Reviewing a minibinder for a DUF1579 domain-containing protein from Sphingomonas

The target is a DUF1579 domain-containing protein from Sphingomonas, with this sequence: MILATALALLSAPADPAHAALDRLAGCWDAPGDVMGKPVATRVRGAWRLGGRYLLLEMHGLDPADPYDAAIVLGDHDKIKLSSWWMDSFGPGQSSAGTGDVQDGAILVDYRYPDTVYANRFAPDGKGWRWTIVERKSDGSEKPFASYRLTPAACGGTNFAF
The baseline at the outset was a 93-residue minibinder: MAKETTFEVRIYLEEEEDDDGNPYTSVRVKVRADDGRTVDERQRLAGKRVSPRIVFFAARMAIQRAHEENIKYSDADVDAVEDAAMDFYDSLA

In silico complex, binder last:
């Protein structure tokens, strides 16, 4: 046993999943792309249900590309996450997700019969980089979507939810 | 070995009417498997412009319907439907 190993363990957050979700709370400008096509979005994370769940809302800004999502994320067992994705394409497309937190990054998978939508929120400065890939049955990945989250004011004149 | 699609995919816009007789536009995705079975999916547009999300969604719903109907398909077939959707979107530019 060496002292450096013990010090590394003492520096780990007591509840890494909760800490990561708490960092995702707040209001975000979230420009990105879907299948290589630019999209303009905003994202807001807010604690709900007695602080047990983070509600992550995504709102498309272009009236020609209307899209709204409500994504519930709940931390449990220190590093684990449970999730539910609902969006404006309708309740038949809602999906339960599972994942965990690794080194402050949030990883959540949503499973469908032919693919897994693997989501990763990686810390990026004061914000996040949110990527979604399609994971195929052979393990290969195809980029689906990417968003860069940067801090935004929740009630400013140029930010409406 | 390279995997090749067995799906024939057609995507186009179609003018329709709701129950009150009001016109609207849908994106229609038709898929025919090599055993002759077909899937015919429609998604109503929110307005007059086509977005990449609604076209991709229509493509994914066609794949989901094939799954529900027990039509066999591979990853190459899924890619072909998704790629056809993005090619269709690009053709509208």
């Amino acid at each position: 046993m060496i002292l450096a190993t013990a010090l590394a363990l003492l520096s780990a957050p007591a509840d890494p999943a909760h800490a990561a979700l708490d960092r995702l709370a707040g209001c975000w400008d979230a420009p990105g792309d879907v299948m290589g096509k630019p999209v303009a979005t905003r994202v807001r994370g807010a604690w709900r249900l007695g602080g047990r769940y983070l509600l992550l809302e995504m709102h498309g800004l272009d009236p020609a590309d209307p899209y709204d999502a409500a994504i519930v994320l709940g931390d449990h067992d220190k590093i684990k996450l449970s999730s539910w994705w609902m969006d404006s394409f309708g309740p038949g497309q809602s999906s339960a997700g599972t994942g965990d937190v690794q080194d402050g990054a949030i990883l959540v998978d949503y499973r469908y019969p032919d693919t897994v939508y693997a989501n990763r929120f990686a810390p990026d400065g004061k914000g996040w980089r949110w990527t979604i890939v399609e994971r195929k049955s052979d393990g290969s990945e195809k980029p689906f979507a990417s968003y860069r989250l940067t801090p935004a004011a929740c009630g400013g004149t140029n930010f409406a939810f | 070995m390279a995997k090749e699609t067995t799906f024939e995919v057609r995507i186009y816009l179609e003018e329709e009417e709701d129950d009150d007789g009001n016109p609207y536009t849908s994106v229609r995705v038709k898929v025919r498997a090599d055993d002759g079975r077909t899937v015919d999916e429609r998604q109503r547009l929110a307005g007059k412009r086509v977005s990449p999300r609604i076209v991709f969604f229509a493509a994914r719903m066609a794949i989901q319907r094939a799954h529900e109907e027990n039509i066999k398909y591979s990853d190459a077939d899924v890619d072909a439907v998704e790629d056809a959707a993005m090619d269709f979107y690009d053709s509208l530019a």
Nothing here was measured in a laboratory; the structures and the effects on binding are all computational predictions.

The first trial was Phe57Ile/Tyr73Asn. Following these mutations, the complex with the target was predicted to be much less stable than the baseline, which stayed as it was. Phe57, on the binder's first helix, lay against target Phe89 and Gln93, and Ile57 still reached both. Tyr73, in the loop before the second helix, rested on target Asp114, while Asn73 held no steady contact. The likely cost was lost aromatic surface, though the pair cannot show at which position.

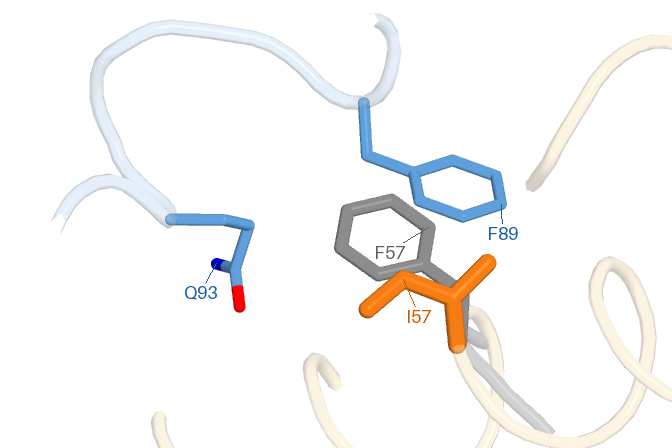
Phe57Ile, with the old side chain in gray, the new one in orange, and target residues Phe89 and Gln93 in blue. The close-ups each come from a single predicted structure, whose polar contacts are dashed; the text follows the consensus of the predictions, so the two can differ.

The second trial was Asp75Ala. Relative to the baseline, it was predicted to make the interaction with the target neither stronger nor weaker, and it was not kept. Asp75, at the start of the second helix, touched target Lys136 and hydrogen-bonded to Ser137, but sat near the like-charged Asp138. Ala75 rested on Lys136 and Asp138. Elsewhere, binder Arg60 and Glu82 gained salt bridges to target Glu134 and Lys136, and Val78 moved against Lys136. Losing a hydrogen bond may have been balanced by easing the repulsion from Asp138.

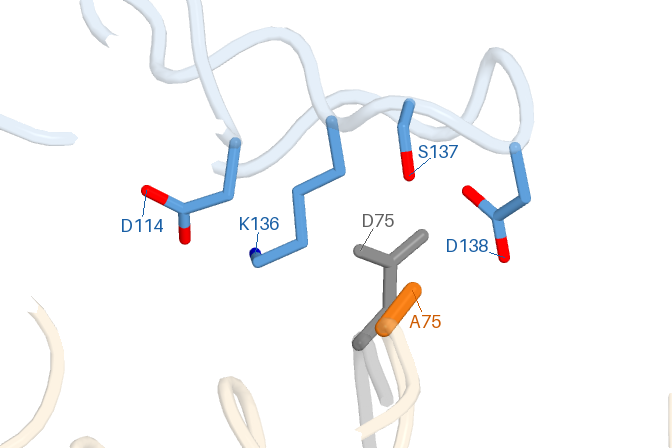
Asp75Ala beside target residues Asp114, Lys136, Ser137 and Asp138.

The third trial was Ile63Asn/Met86Asp. Predicted affinity showed a large decline from the baseline, which was retained. Ile63, on the first helix, had only grazed target Asp114. Met86, on the second helix, lay against target Met35 and Lys37. Neither new side chain could be placed reliably, so their contacts cannot be described. Putting a charged acid where a greasy side chain had met Met35 is a plausible part of the problem, but the two changes were not separated.

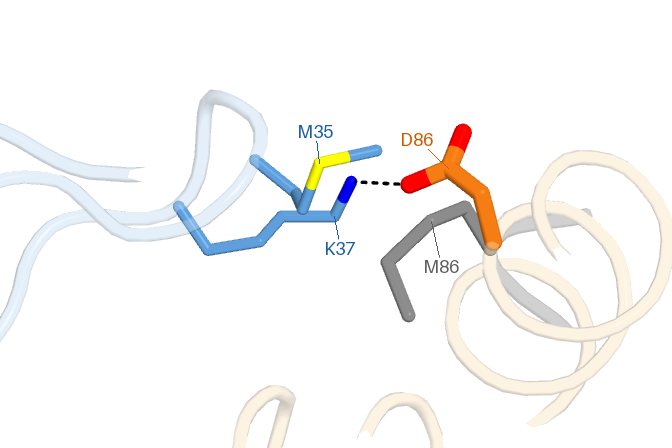
Met86Asp beside target residues Met35 and Lys37.

The fourth trial was Arg60Leu/Asp83Asn. Following these mutations, the complex was predicted to be much less stable, and the baseline did not change. Arg60, on the first helix, made a salt bridge with target Asp114 and a hydrogen bond to Tyr117; Leu60 kept only a packing contact with Tyr117. Asp83, on the second helix, made a salt bridge with target Lys142, which Asn83 just brushed. Binder Asp75 also came away from Lys136. The loss of two charge pairs probably mattered, in unknown shares.

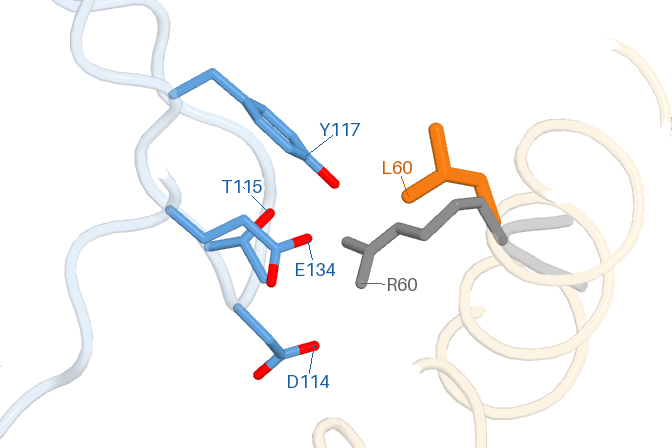
Arg60Leu beside target residues Asp114, Thr115, Tyr117 and Glu134.

The fifth trial was Ser51Met/Asp75Lys. Relative to the baseline, it was predicted to make the interaction with the target much weaker, so neither mutation was kept. Ser51, in the loop leading into the first helix, hydrogen-bonded to target Asp65 and lay against it. Asp75 had its contacts with Lys136 and Ser137. The model gave no trustworthy position for either replacement. A lysine at 75 would bring positive charge towards Lys136, which may have hurt, but Ser51Met could equally be responsible.

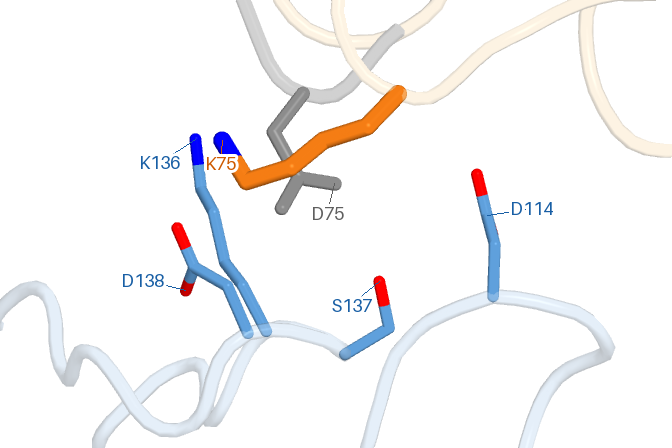
Asp75Lys beside target residues Asp114, Lys136, Ser137 and Asp138.

The sixth trial was Met61Arg. Predicted affinity showed an improvement over the baseline, and the mutation was carried forward. Met61, on the first helix, had rested on target Gln93, whereas Arg61 made only slight contact with it. Nearby, binder Ile63 settled against target Asp114, while Asp75 lost its contact with Lys136. These modest changes do not explain the gain.

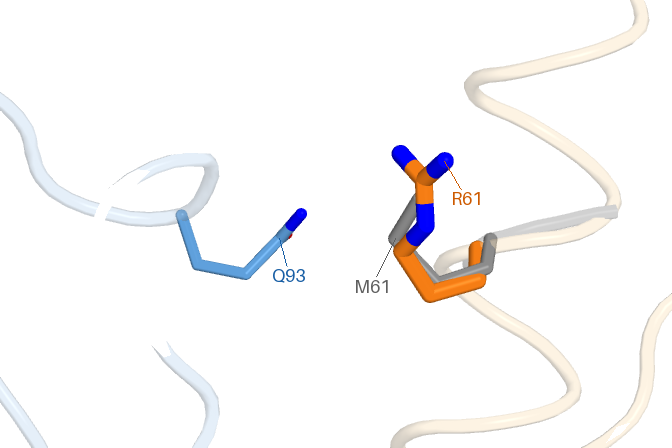
Met61Arg beside target residue Gln93.

The seventh trial was Arg53Val. Following this mutation, the complex was predicted to be much less stable, and the baseline was unchanged. Arg53, near the start of the first helix, lay against target Val39, Tyr67 and Phe89, made a salt bridge with Asp65 and hydrogen-bonded to Tyr147. Val53 touched only Val34 and Phe89. Here a single mutation carries the whole result: a short, uncharged side chain probably could not replace arginine's reach and charge.

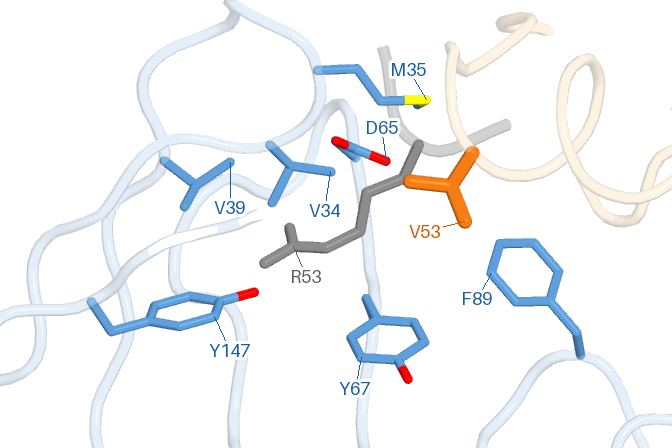
Arg53Val beside target residues Val34, Met35, Val39, Asp65, Tyr67, Phe89 and Tyr147.

The eighth trial was Arg49Phe/Gln64Thr. Relative to the baseline, it was predicted to make the interaction with the target much weaker, and it was dropped. Arg49, in the loop before the first helix, paired with target Asp62 and rested on Ala64; Phe49 kept only Ala64. Gln64, on the first helix, hydrogen-bonded to target Gln93, and Thr64 found no steady partner. Binder Ala46 and Arg53 also lost contacts with Pro66 and Val39. The lost polar contacts may have contributed, but the trial does not divide the blame.

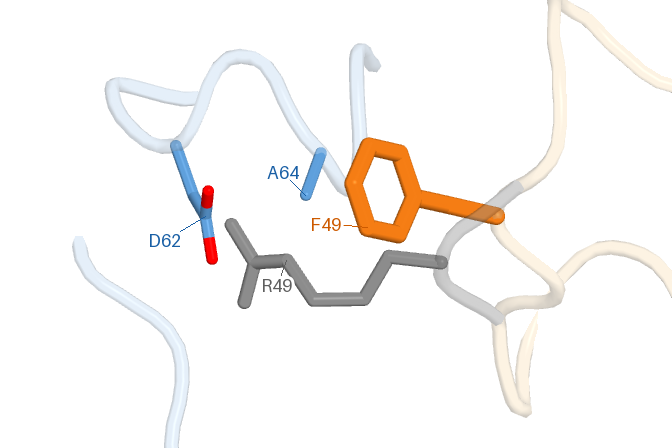
Arg49Phe beside target residues Asp62 and Ala64.

The ninth trial was Phe57Ala/Met86Phe. Predicted affinity showed a large decline from the baseline, which remained in place. Phe57 had covered target Phe89 and Gln93, and Ala57 reached only Phe89. At 86, methionine and phenylalanine both lay against target Met35. Further off, binder Ile63 left Asp114, Gln64 lost its hydrogen bond to Gln93, and Asp79 lost its salt bridge with Lys142. The small alanine probably left part of the surface uncovered, though Met86Phe may also have contributed.

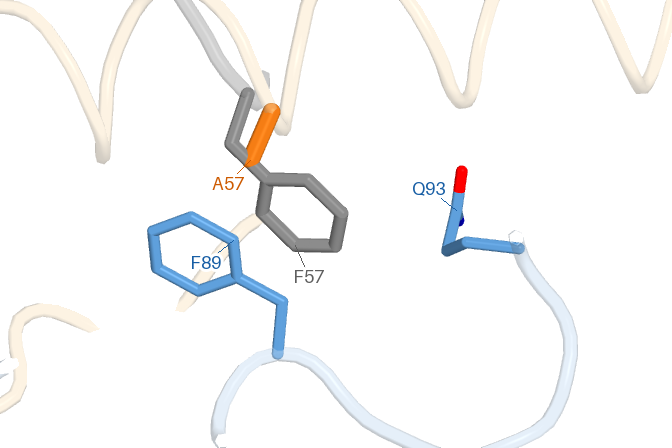
Phe57Ala beside target residues Phe89 and Gln93.

The tenth trial was Ile63Val/Asp79Glu. Following these mutations, the complex was predicted to be less stable, and the baseline stood. Val63 kept the contact with target Asp114 that Ile63 had made. Asp79, on the second helix, made salt bridges with target Lys136 and Lys142, but Glu79 only skimmed Lys136. The charge was unchanged, so the longer side chain may simply have fitted less well beside Lys136.

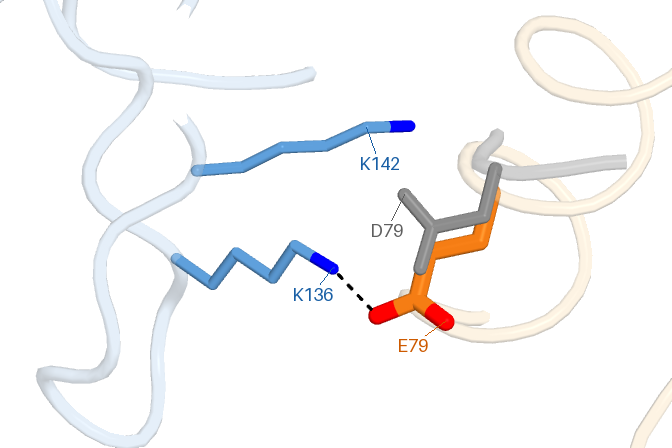
Asp79Glu beside target residues Lys136 and Lys142.

The eleventh trial was Pro52His/Ile54Tyr. Relative to the baseline, it was predicted to make the interaction with the target stronger, and both mutations were carried forward. Pro52, opening the first helix, had rested on target Lys37. His52 kept that contact, added Val34, and its side chain hydrogen-bonded to Val34's backbone. Ile54 had lain against target Phe89; Tyr54 stayed there while its side chain hydrogen-bonded to the backbone of Pro66. Arg53 lost its hydrogen bond to Tyr147, and Glu82 came near the like-charged Asp114. The two new polar contacts plausibly outweighed these costs, but their shares are unknown.

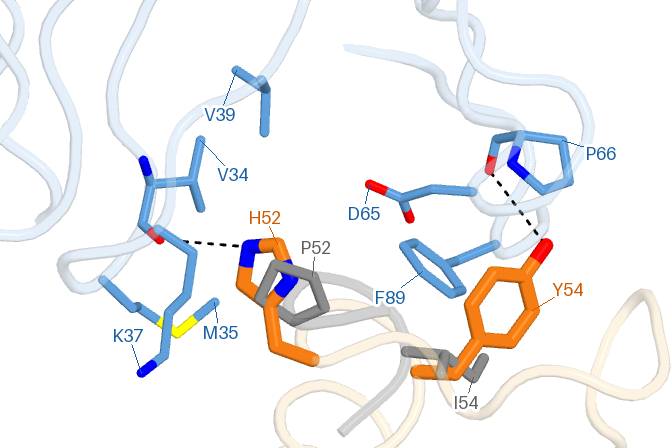
Pro52His/Ile54Tyr beside target residues Val34, Met35, Lys37, Val39, Asp65, Pro66 and Phe89.

The twelfth trial was Phe56His. Predicted affinity showed no real departure from the baseline, and the mutation was not kept. Phe56, on the first helix, lay against target Met35 and Phe144. His56 held both and added a hydrogen bond to Tyr117. Binder Arg53 and Phe57 also gained contacts, but Ala46 left Pro66 and Ser51 lost its contacts with Asp65. These gains and losses may have cancelled.

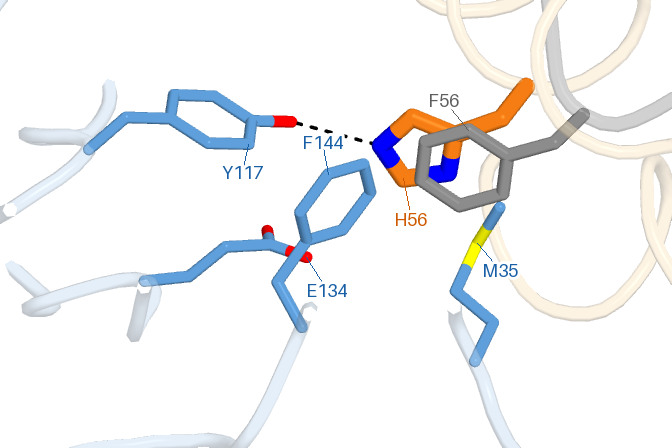
Phe56His beside target residues Met35, Tyr117, Glu134 and Phe144.

The thirteenth trial was Glu82Asp/Tyr89Phe. Following these mutations, the complex was predicted to be less stable, and the baseline was kept. Both positions are on the second helix. Asp82 retained the salt bridge with target Lys142 and the awkward closeness to Glu134, though it moved clear of Asp114. Phe89 of the binder still lay against target Lys37, as Tyr89 had. The contacts at the mutated positions therefore do not explain the decline. Elsewhere, Asp83 lost its salt bridge with Lys142, which may be part of it.

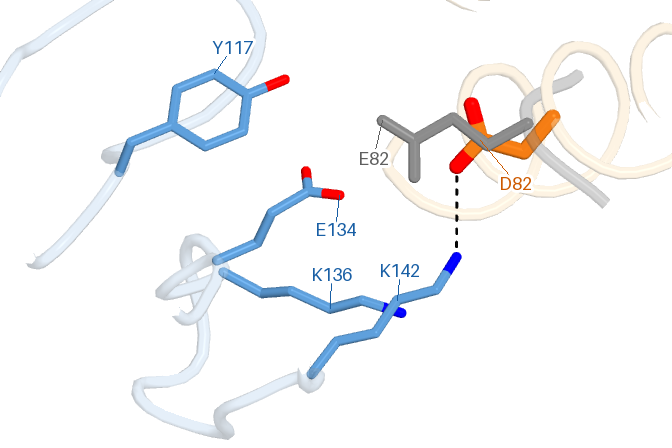
Glu82Asp beside target residues Tyr117, Glu134, Lys136 and Lys142.

The fourteenth trial was His52Leu/Glu82Arg. Relative to the baseline, it was predicted to make the interaction with the target much weaker, and it was set aside. Leu52 lay against target Met35 and Lys37 but lost the hydrogen bond to Val34's backbone. Arg82 exchanged the salt bridge with Lys142 for one with Glu134. Binder Arg60 lost its salt bridge with Asp114, and Tyr54 its hydrogen bond to Pro66's backbone. The lost polar contacts are a likely cause, but the two mutations cannot be told apart.

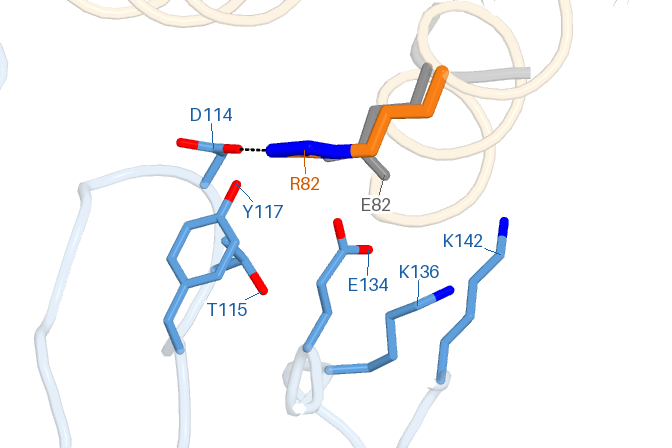
Glu82Arg beside target residues Asp114, Thr115, Tyr117, Glu134, Lys136 and Lys142.

The fifteenth trial was Asp75Ala/Asp79Asn. Predicted affinity showed an improvement over the baseline, and both mutations were carried forward. Asp75 had hydrogen-bonded to target Ser137 close to Asp138; Ala75 simply rested on Asp138. Asp79 had made salt bridges with Lys136 and Lys142 while lying near Glu134. Asn79 kept Lys136 through a hydrogen bond and packing. Removing negative charge near the target's acids may have helped. Asp75Ala alone had been neutral on an earlier baseline, which hints at Asn79 or the combination without proving either.

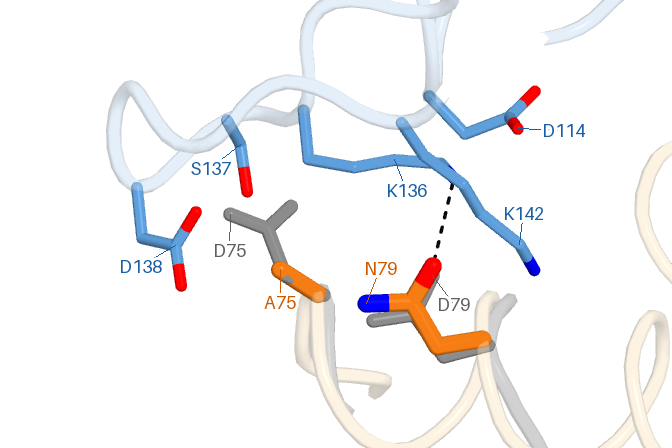
Asp75Ala/Asp79Asn beside target residues Asp114, Lys136, Ser137, Asp138 and Lys142.

The sixteenth trial was His52Pro/Ile63Phe. Following these mutations, the complex was predicted to be much less stable, and the baseline was retained. Pro52 kept target Lys37 but lost Met35 and the hydrogen bond to Val34's backbone. Phe63 made only marginal contact with Asp114, where Ile63 had rested firmly. Binder Gln64 also lost its hydrogen bond to Gln93, and Phe57 its contact there. Losing histidine's polar contact probably hurt, but Phe63 may share the blame.

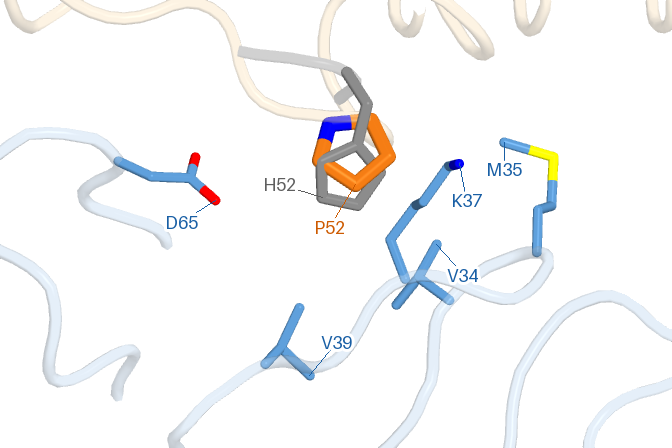
His52Pro beside target residues Val34, Met35, Lys37, Val39 and Asp65.

The seventeenth trial was Gln64Lys. Relative to the baseline, it was predicted to make the interaction with the target neither stronger nor weaker, and it was not adopted. Gln64's hydrogen bond to target Gln93 gave way to light touches on Gly92 and Gln93. Binder Glu82 also moved away from the like-charged Asp114, which may have offset the loss.

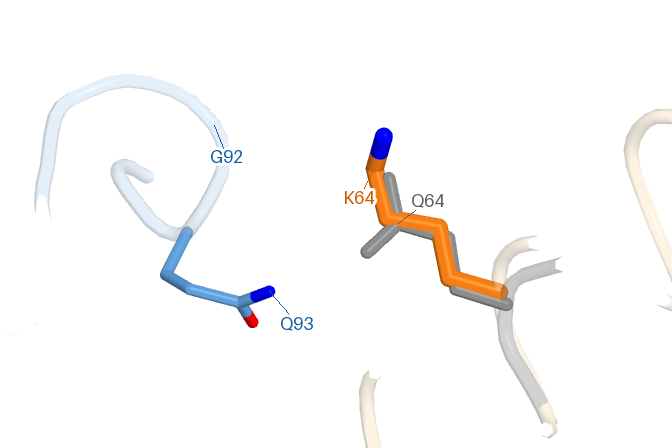
Gln64Lys beside target residues Gly92 and Gln93.

The eighteenth trial was Arg49Leu/Phe57Met. Predicted affinity showed no real departure from the baseline, which again stayed put. In this baseline Arg49 rested on target Ala64 without a salt bridge, and Leu49 did the same. Met57 kept both Phe89 and Gln93. Preserved contacts at both positions fit the neutral result.

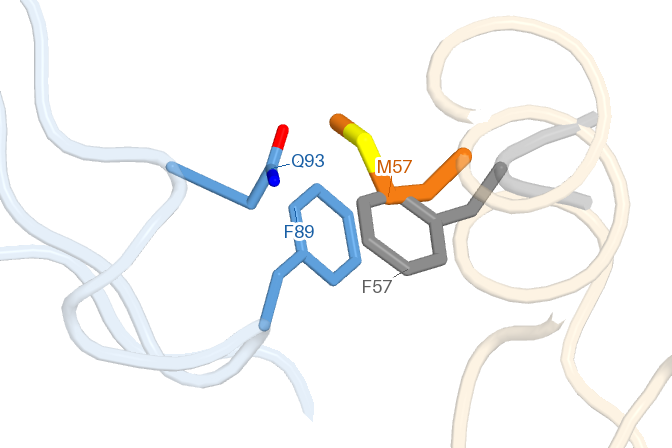
Phe57Met beside target residues Phe89 and Gln93.

The best design overall was the one reached in the fifteenth trial, carrying Met61Arg, Pro52His, Ile54Tyr, Asp75Ala and Asp79Asn. It was predicted to bind much more strongly than the starting design: MAKETTFEVRIYLEEEEDDDGNPYTSVRVKVRADDGRTVDERQRLAGKRVSHRYVFFAARRAIQRAHEENIKYSAADVNAVEDAAMDFYDSLA

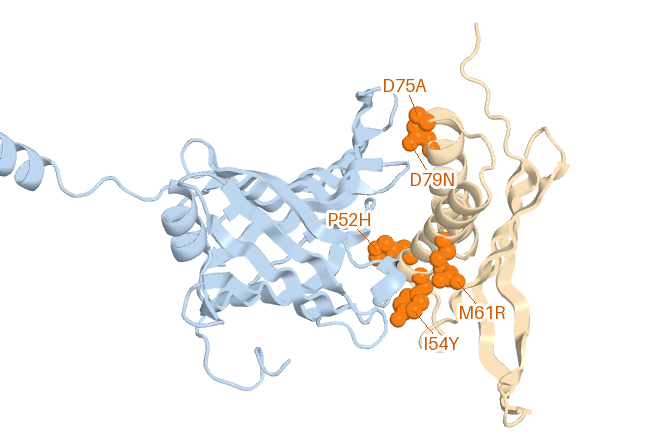
The whole final complex, with the target in pale blue, the binder in pale orange, and the side chains that differ from the start as orange spheres.

For this target, the predictions favor a first helix that combines aromatic cover with well-placed polar groups. Arg53 is the clearest requirement, because valine alone cost a great deal; its long, charged side chain serves Asp65 and the aromatic residues around it. Arg60, facing Asp114 and Tyr117, also looks worth keeping, though leucine was tried only alongside Asp83Asn. Position 52 favors histidine over proline or leucine, and Tyr54 is a promising partner, with their separate contributions unresolved. Position 57 needs a side chain that covers Phe89 and Gln93: phenylalanine or methionine served, while isoleucine and alanine appeared only in failing pairs. Position 56 accepted phenylalanine or histidine, and Arg61 helped for reasons the contacts do not show.

The second helix faces the lysines Lys37, Lys136 and Lys142, yet more negative charge is not automatically better, since Glu134 and Asp138 lie among them. Small, neutral Ala75 was tolerated alone and Asn79 did well beside it, whereas Lys75 and Glu79 belonged to losing pairs. Glu82 and Asp83 are sensible to keep opposite Lys142, and a greasy residue at 86 suits Met35 better than an acid would, though none of these was tested alone. The predictions advise against shortening Arg53, against giving up the polar contacts of His52, and against reversing charge beside the lysines.